# Changes to a minibinder against a Verrucomicrobiota [Fe-S]-binding protein

The target was an [Fe-S]-binding protein from Verrucomicrobiota. Its site was a short, largely hydrophobic helical stretch bordered by loops, strands and positively charged side chains.

Target sequence: MTTPTTHSGSTGPKVGSEKLVKLSEAAASHLMGLLQKKEYPMGALKVSVVGGGCSGLQYQMELVPGAGPKDIVVESRGVRISVDPKSAVFISGSEVDFSTDLLKGGFRVTNPNARATCSCGDSFST

Starting design, a 64-residue minibinder: SPYEEMKREMIEFLMQFRRWALEYFEDELEEARRNGGSEEEIERILREKREAMRVIEEMFAAVN

A model of the two together, with the target as the first chain:
Amino acid sequence: MTTPTTHSGSTGPKVGSEKLVKLSEAAASHLMGLLQKKEYPMGALKVSVVGGGCSGLQYQMELVPGAGPKDIVVESRGVRISVDPKSAVFISGSEVDFSTDLLKGGFRVTNPNARATCSCGDSFST
Amino acid sequence: SPYEEMKREMIEFLMQFRRWALEYFEDELEEARRNGGSEEEIERILREKREAMRVIEEMFAAVN
């Protein structure tokens, strides 16, 4: 049996709460299916905020086999979300949803810190 | 009261959150300097830090 070693020092994942970021039921259900297909038993949804997009900041989301060593990890509805501490600042309080809308389907983020969002919903400014 | 308990919990969350963000930026700056990062790269990290700290301060202000 392999036991990951976590120290209280400068290494290991940080454990956050749903106050930071959470998943809707629809998003969690969809992600569980995707993580199973990828065969990622320690997998997570990595959420990042980077510069770019029509409003200055942009969300990036990808499935990863495990949380990054410096990331904050939140478990929401049985699914792990992994967020670097910089990105966490800009998405704090957000909910990740999933929609089957024909025009704007896919994952979307409702972010209380956003002052403006692009019509596509993939970018925002503070 | 329930209101004051919620406010305290939010402040504690924001304090932990700020600690993690500051640690992240310190680590990024240290790594960039150790690896010979360009002045442009270091300045970008500092700009991101300033913006992140501004957002965190706004979150603290909104609790009050």

At the start, the binder's first helix laid aromatic side chains against target residues including Leu20, Ile72, Pro85 and Lys86, while its second covered target Val89 and Phe90. All structures and binding outcomes here were predicted from models of the complex, and none was measured. Each mutant was made from the running best and compared with it.

## Mutant 1: F25H

F25H, in the first helix, was predicted to weaken binding greatly. Binder Phe25 had rested against target Lys86, and with histidine the binder could not be placed reliably. The smaller, more polar ring may have been a poor partner for the lysine's hydrocarbon stem.

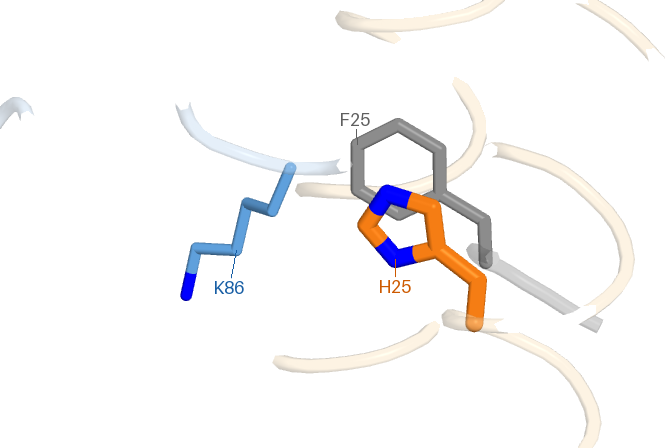
F25H near target Lys86, with the old side chain in gray, the new one in orange and the target residue in blue. These views use one predicted model apiece and draw its polar contacts as dashes; only those that persist from model to model count as bonds in the text.

## Mutant 2: E51F

With E51F, in the second helix, the modelled interaction got weaker. Phenylalanine met target Phe90 just as glutamate had, so it gave up a charged group without finding another partner. Elsewhere, binder Tyr24 reached target Asp84, and binder Phe13 left target Lys19.

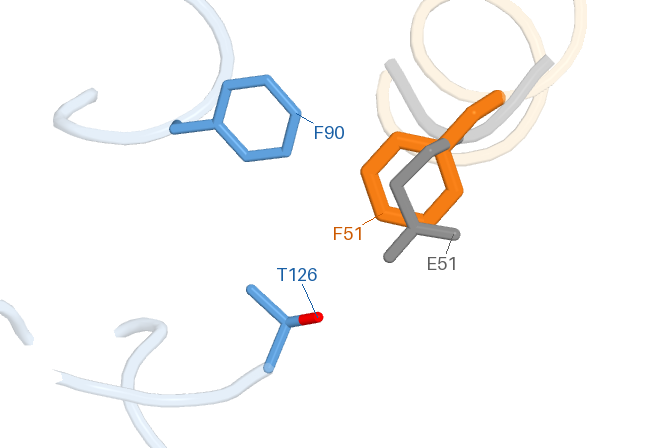
E51F with target Phe90 and Thr126.

## Mutant 3: Y24W

Y24W left predicted binding about the same. The larger ring in the first helix touched target Pro85 and Lys86, as tyrosine had. Binder Asp27 gained a salt bridge to target Lys70, and binder Trp20 traded target Gly16 for Pro85. These shifts brought no clear benefit, and the starting design remained the running best.

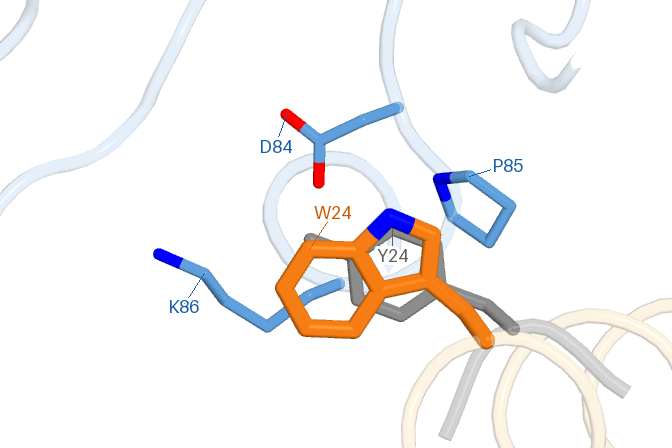
Y24W with target Asp84, Pro85 and Lys86.

## Mutant 4: E28R

E28R was expected to hurt badly. Binder Glu28, in the first helix, had no consistent target partner, yet reversing its charge left the binding arrangement uncertain. Repulsion from the lysines around the site was a plausible cause.

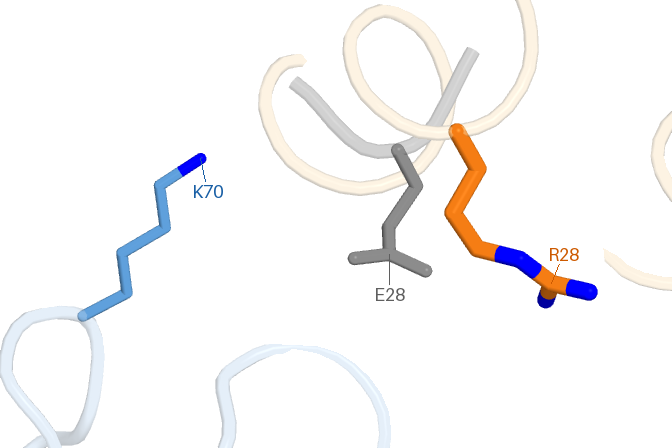
E28R with target Lys70.

## Mutant 5: V55M

V55M was predicted to strengthen binding. In the second helix, valine had covered target Val89 and Phe90. Methionine kept both and extended to target Asn113 and Thr126, suggesting that its long, flexible chain filled space beyond valine's reach. Binder Trp20 also traded target Gly16 for Pro85, and binder Tyr24 gained target Asp84. This mutant became the running best.

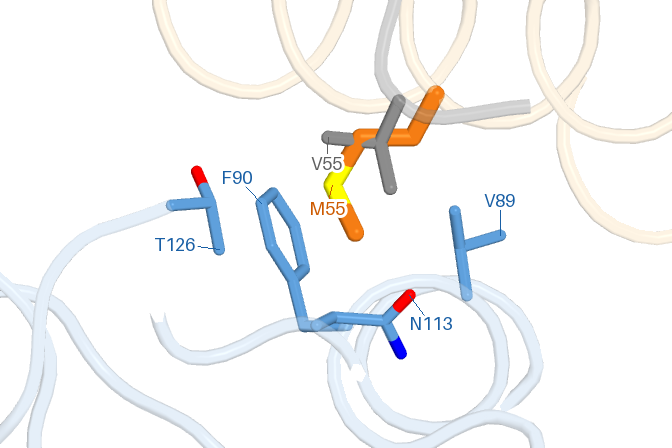
V55M with target Val89, Phe90, Asn113 and Thr126.

## Mutant 6: F13Y

The F13Y mutant was expected to be a weaker binder. In the running best, Phe13 of the first helix lay against target Leu20. Tyrosine kept that contact and added target Lys19, but binder Met55 lost target Asn113. The added hydroxyl found no hydrogen bond to the target and may have been costly beside a nonpolar surface.

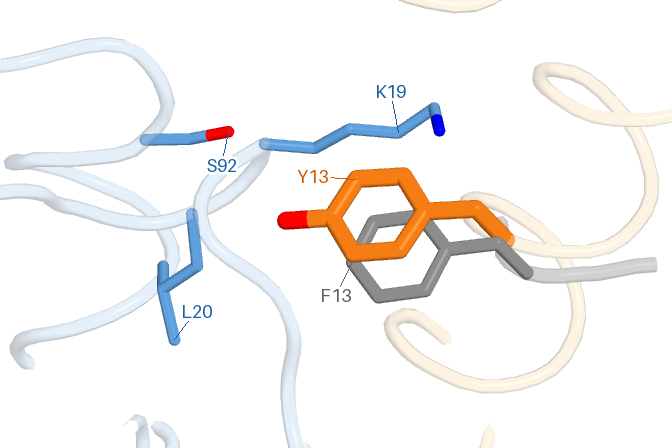
F13Y with target Lys19, Leu20 and Ser92.

## Mutant 7: E51A

E51A was predicted to impair binding severely. In the running best, binder Glu51 leaned on target Phe90 and hydrogen-bonded to target Thr126. Alanine did neither, and binder Trp20 lost target Pro85. Together with E51F, this suggested that the position needed both reach and a polar tip.

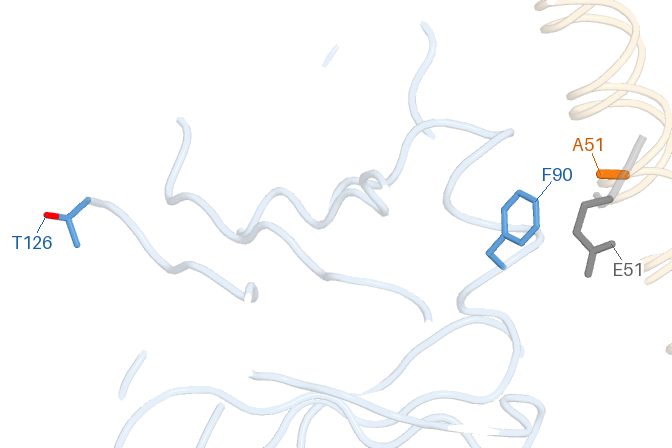
E51A with target Phe90 and Thr126.

## Mutant 8: P2L

The modelled interaction was essentially unchanged by P2L. Neither residue engaged the target from the beginning of the first helix, which probably explained the tolerance, although binder Ala52 lost contact with target Phe90. The change was not kept.

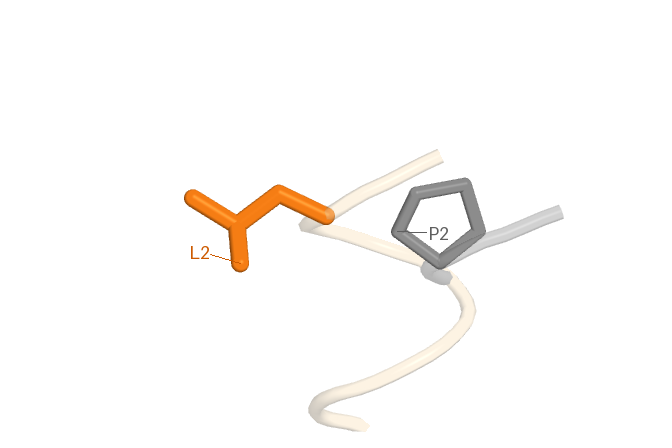
P2L, with no target residue close enough to be drawn.

## Mutant 9: W20Y

W20Y made the modelled interaction much weaker. From the first helix, binder Trp20 had spanned target Lys14, Ile72 and Pro85, whereas tyrosine gave no dependable model of the complex. A single ring was probably too small to cover that patch.

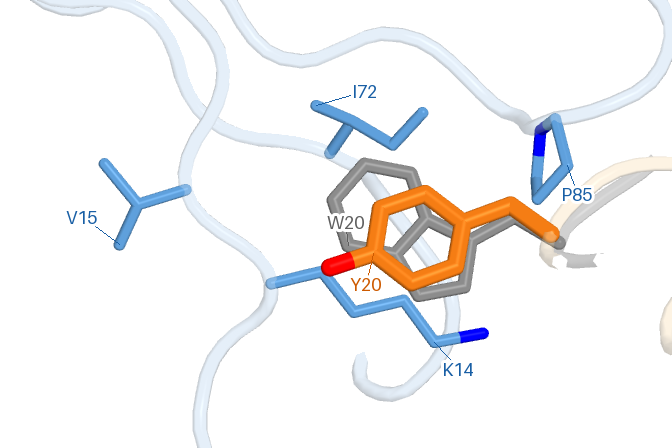
W20Y with target Lys14, Val15, Ile72 and Pro85.

## Mutant 10: M59Q

M59Q, late in the second helix, was expected to hurt considerably. Methionine had only grazed target Val89, Ser92 and Asn113, while glutamine hydrogen-bonded to Ser92. However, binder Phe17, Trp20 and Tyr24 lost target Ile72, Pro85 and Asp84, respectively, and Trp20 picked up target Val15 and Gly16. The new bond apparently could not repay this disturbance of the first helix.

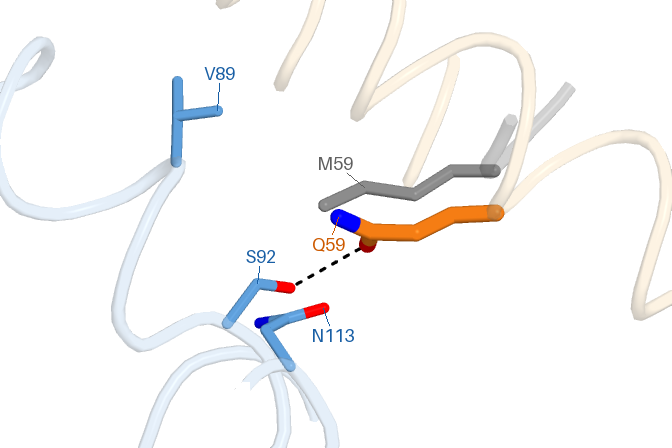
M59Q with target Val89, Ser92 and Asn113.

## Mutant 11: M55T

M55T was predicted to weaken binding. Threonine still touched target Val89 and Phe90 but fell short of Asn113 and Thr126. Binder Trp20 also lost target Pro85, and binder Tyr24 lost target Asp84. This undid the contacts gained with V55M, as might be expected of a side chain shaped like valine.

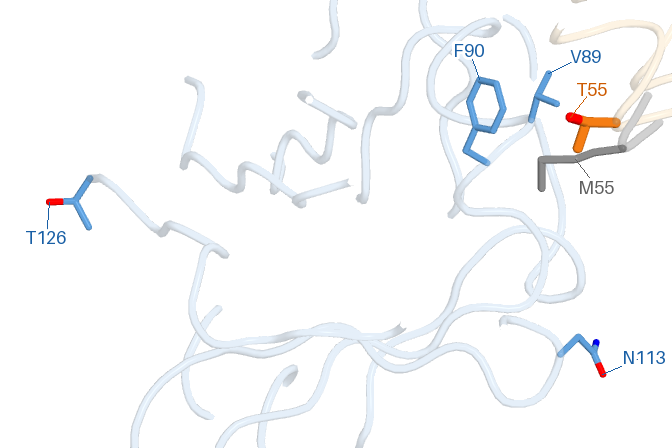
M55T with target Val89, Phe90, Asn113 and Thr126.

## Mutant 12: M55Y

With M55Y, the design was expected to be a far weaker binder. Despite its size, tyrosine retained only target Val89 and Phe90, losing Asn113 and Thr126. A rigid ring presumably could not follow the surface as methionine did.

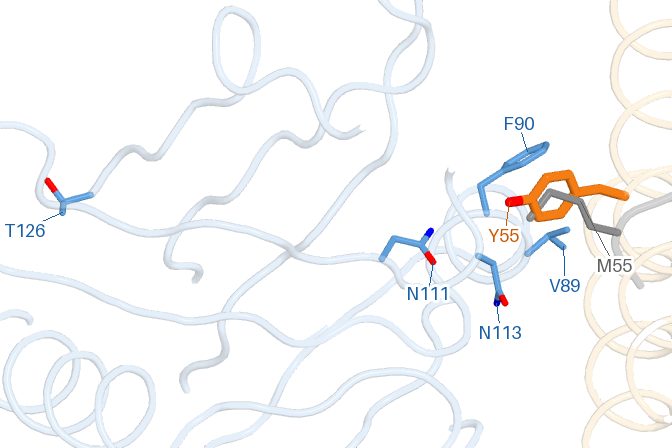
M55Y with target Val89, Phe90, Asn111, Asn113 and Thr126.

## Mutant 13: R54L

R54L was predicted to impair binding sharply. Binder Arg54, in the second helix, had sat near the like-charged target Arg115, and leucine made no lasting contact. Relieving that repulsion might have helped, so the local contacts did not explain the result. More distant shifts may have mattered: binder Phe17 lost target Ser92, binder Tyr24 lost target Asp84, and binder Trp20 traded target Pro85 for Val15.

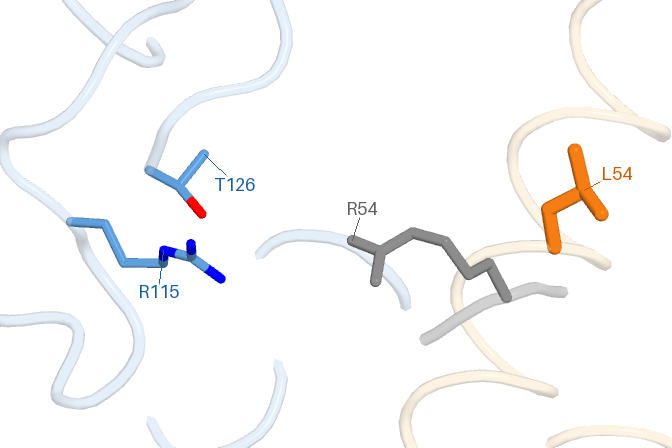
R54L with target Arg115 and Thr126.

## Mutant 14: Y24W

Y24W, now made alongside binder Met55, was predicted to improve binding greatly. Tryptophan kept tyrosine's contacts with target Asp84, Pro85 and Lys86 and added Lys70. Salt bridges also formed from binder Asp27 to target Lys70 and from binder Glu28 to target Lys86.

The broader ring may have seated the first helix so that these charges could pair. Since the same change had been neutral with binder Val55, its benefit appeared to depend on the other helix. V55M+Y24W became the running best.

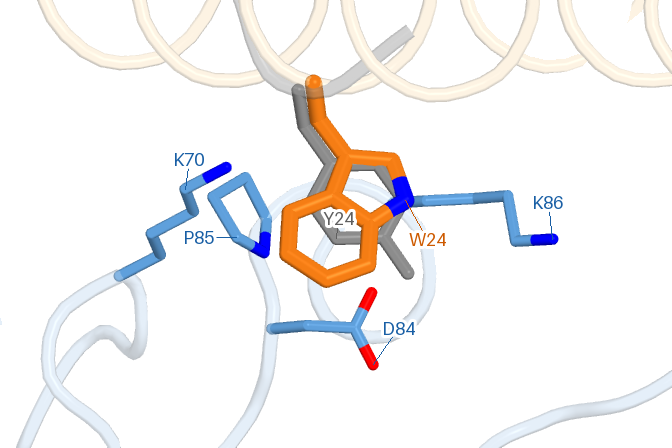
Y24W with target Lys70, Asp84, Pro85 and Lys86.

## Mutant 15: W20D

The modelled interaction got far weaker with W20D. Tryptophan's packing against target Lys14, Ile72 and Pro85 gave way to a binder with no well-defined placement. Although aspartate can pair with lysine, the patch seemed to need a broad nonpolar face, as W20Y had also suggested.

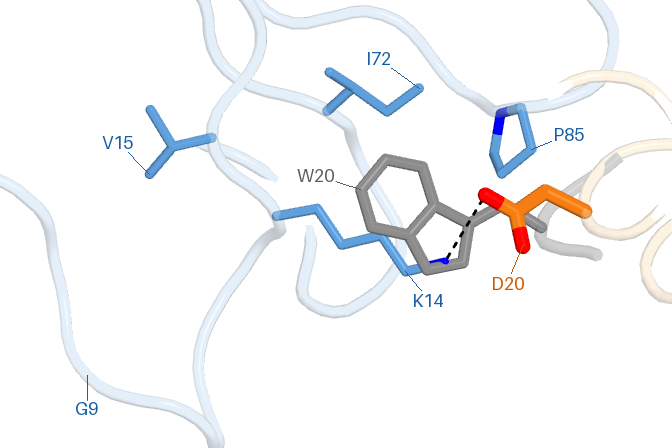
W20D with target Gly9, Lys14, Val15, Ile72 and Pro85.

## Mutant 16: A21V

A21V was expected neither to help nor to hurt. Alanine in the first helix had just brushed target Pro85 and Val89, and valine met both more fully. Binder Phe13 also gained target Leu20, and binder Met59 gained target Val89. The contacts did not explain why the extra packing brought no advantage, and alanine was retained.

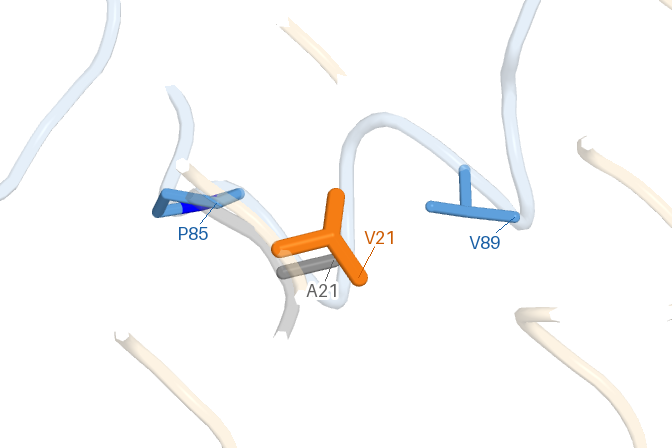
A21V with target Pro85 and Val89.

## Mutant 17: E58R

E58R, in the second helix, was predicted to weaken binding substantially. Glutamate had no regular target contact, but arginine put a positive charge near target Arg115, probably causing repulsion. The salt bridges from binder Glu28 and Glu48 to target Lys86 disappeared, as did the contact between binder Ala52 and target Phe90.

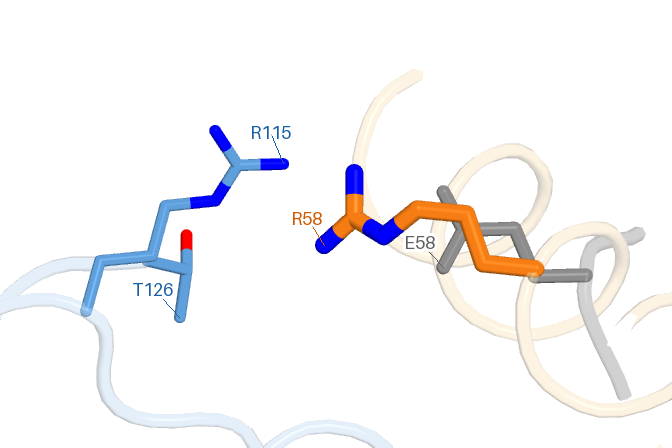
E58R with target Arg115 and Thr126.

## Mutant 18: M55L

Predicted binding held roughly steady with M55L. Leucine kept target Val89, Phe90 and Asn113 but missed Thr126. Binder Arg54 gained a hydrogen bond to that threonine's backbone, and binder Met59 met target Val89, perhaps compensating. Methionine stayed in the running best.

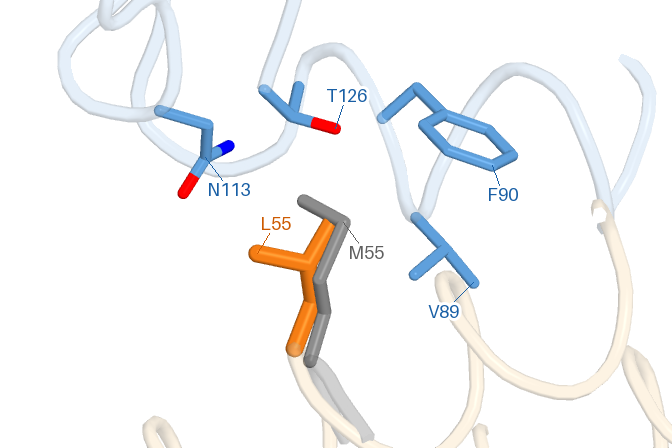
M55L with target Val89, Phe90, Asn113 and Thr126.

## Mutant 19: F17Y

The F17Y mutant was expected to be a much weaker binder. Phe17, in the binder's first helix, had nestled among target Leu20, Ile72, Ala88 and Val89. Tyrosine hydrogen-bonded to the backbone of target Ser17 but lost Val89.

Binder Phe13 and Met59 gained target Lys19 and Val89, respectively. However, binder Glu28 and Glu48 lost their salt bridges to target Lys86, and binder Glu51 lost its bond to target Thr126. Accommodating the hydroxyl may have shifted the whole binder.

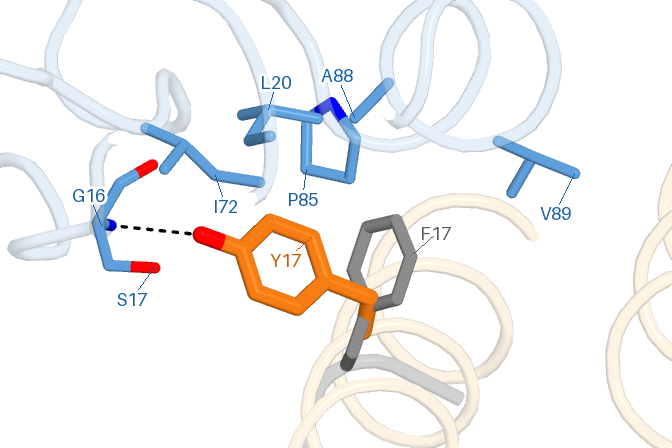
F17Y with target residues including Ser17, Leu20, Ile72, Ala88 and Val89.

## The final design: V55M+Y24W

The overall best was mutant 14, which carried V55M+Y24W and was expected to be a far stronger binder than the starting design. Its interface was modelled with confidence.

Final sequence: SPYEEMKREMIEFLMQFRRWALEWFEDELEEARRNGGSEEEIERILREKREAMRMIEEMFAAVN

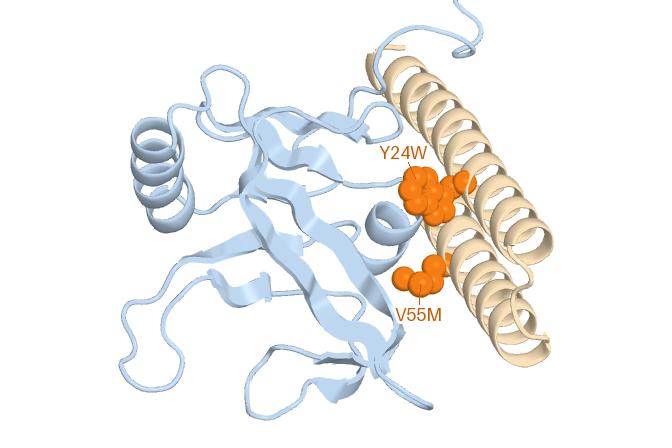
The whole final complex, with the target in pale blue, the binder in pale orange and the side chains changed by V55M+Y24W as orange spheres.

## What the target wanted from a binder

On the binder's first helix, the predictions favored large aromatic side chains: Phe17 among target Leu20, Ile72, Ala88 and Val89, Trp20 and Trp24 around target Pro85, and Phe25 against target Lys86. On the second, they favored methionine or leucine at position 55, reaching across target Val89 and Phe90 to Asn113. Binder Trp24 showed its advantage only after Val55 had been replaced.

Around this core, the best model paired binder Asp27 with target Lys70, binder Glu28 and Glu48 with target Lys86, and binder Glu51 with target Thr126.

The predictions disfavored arginine at binder positions 28 and 58, added hydroxyls at 13 and 17, smaller side chains at 20, histidine at 25, alanine or phenylalanine at 51, and threonine or tyrosine at 55. They also favored keeping binder Arg54 over leucine and Met59 over glutamine. Gaining a hydrogen bond or removing a like charge did not improve predicted binding when contacts elsewhere were lost along with it in R54L, M59Q and F17Y.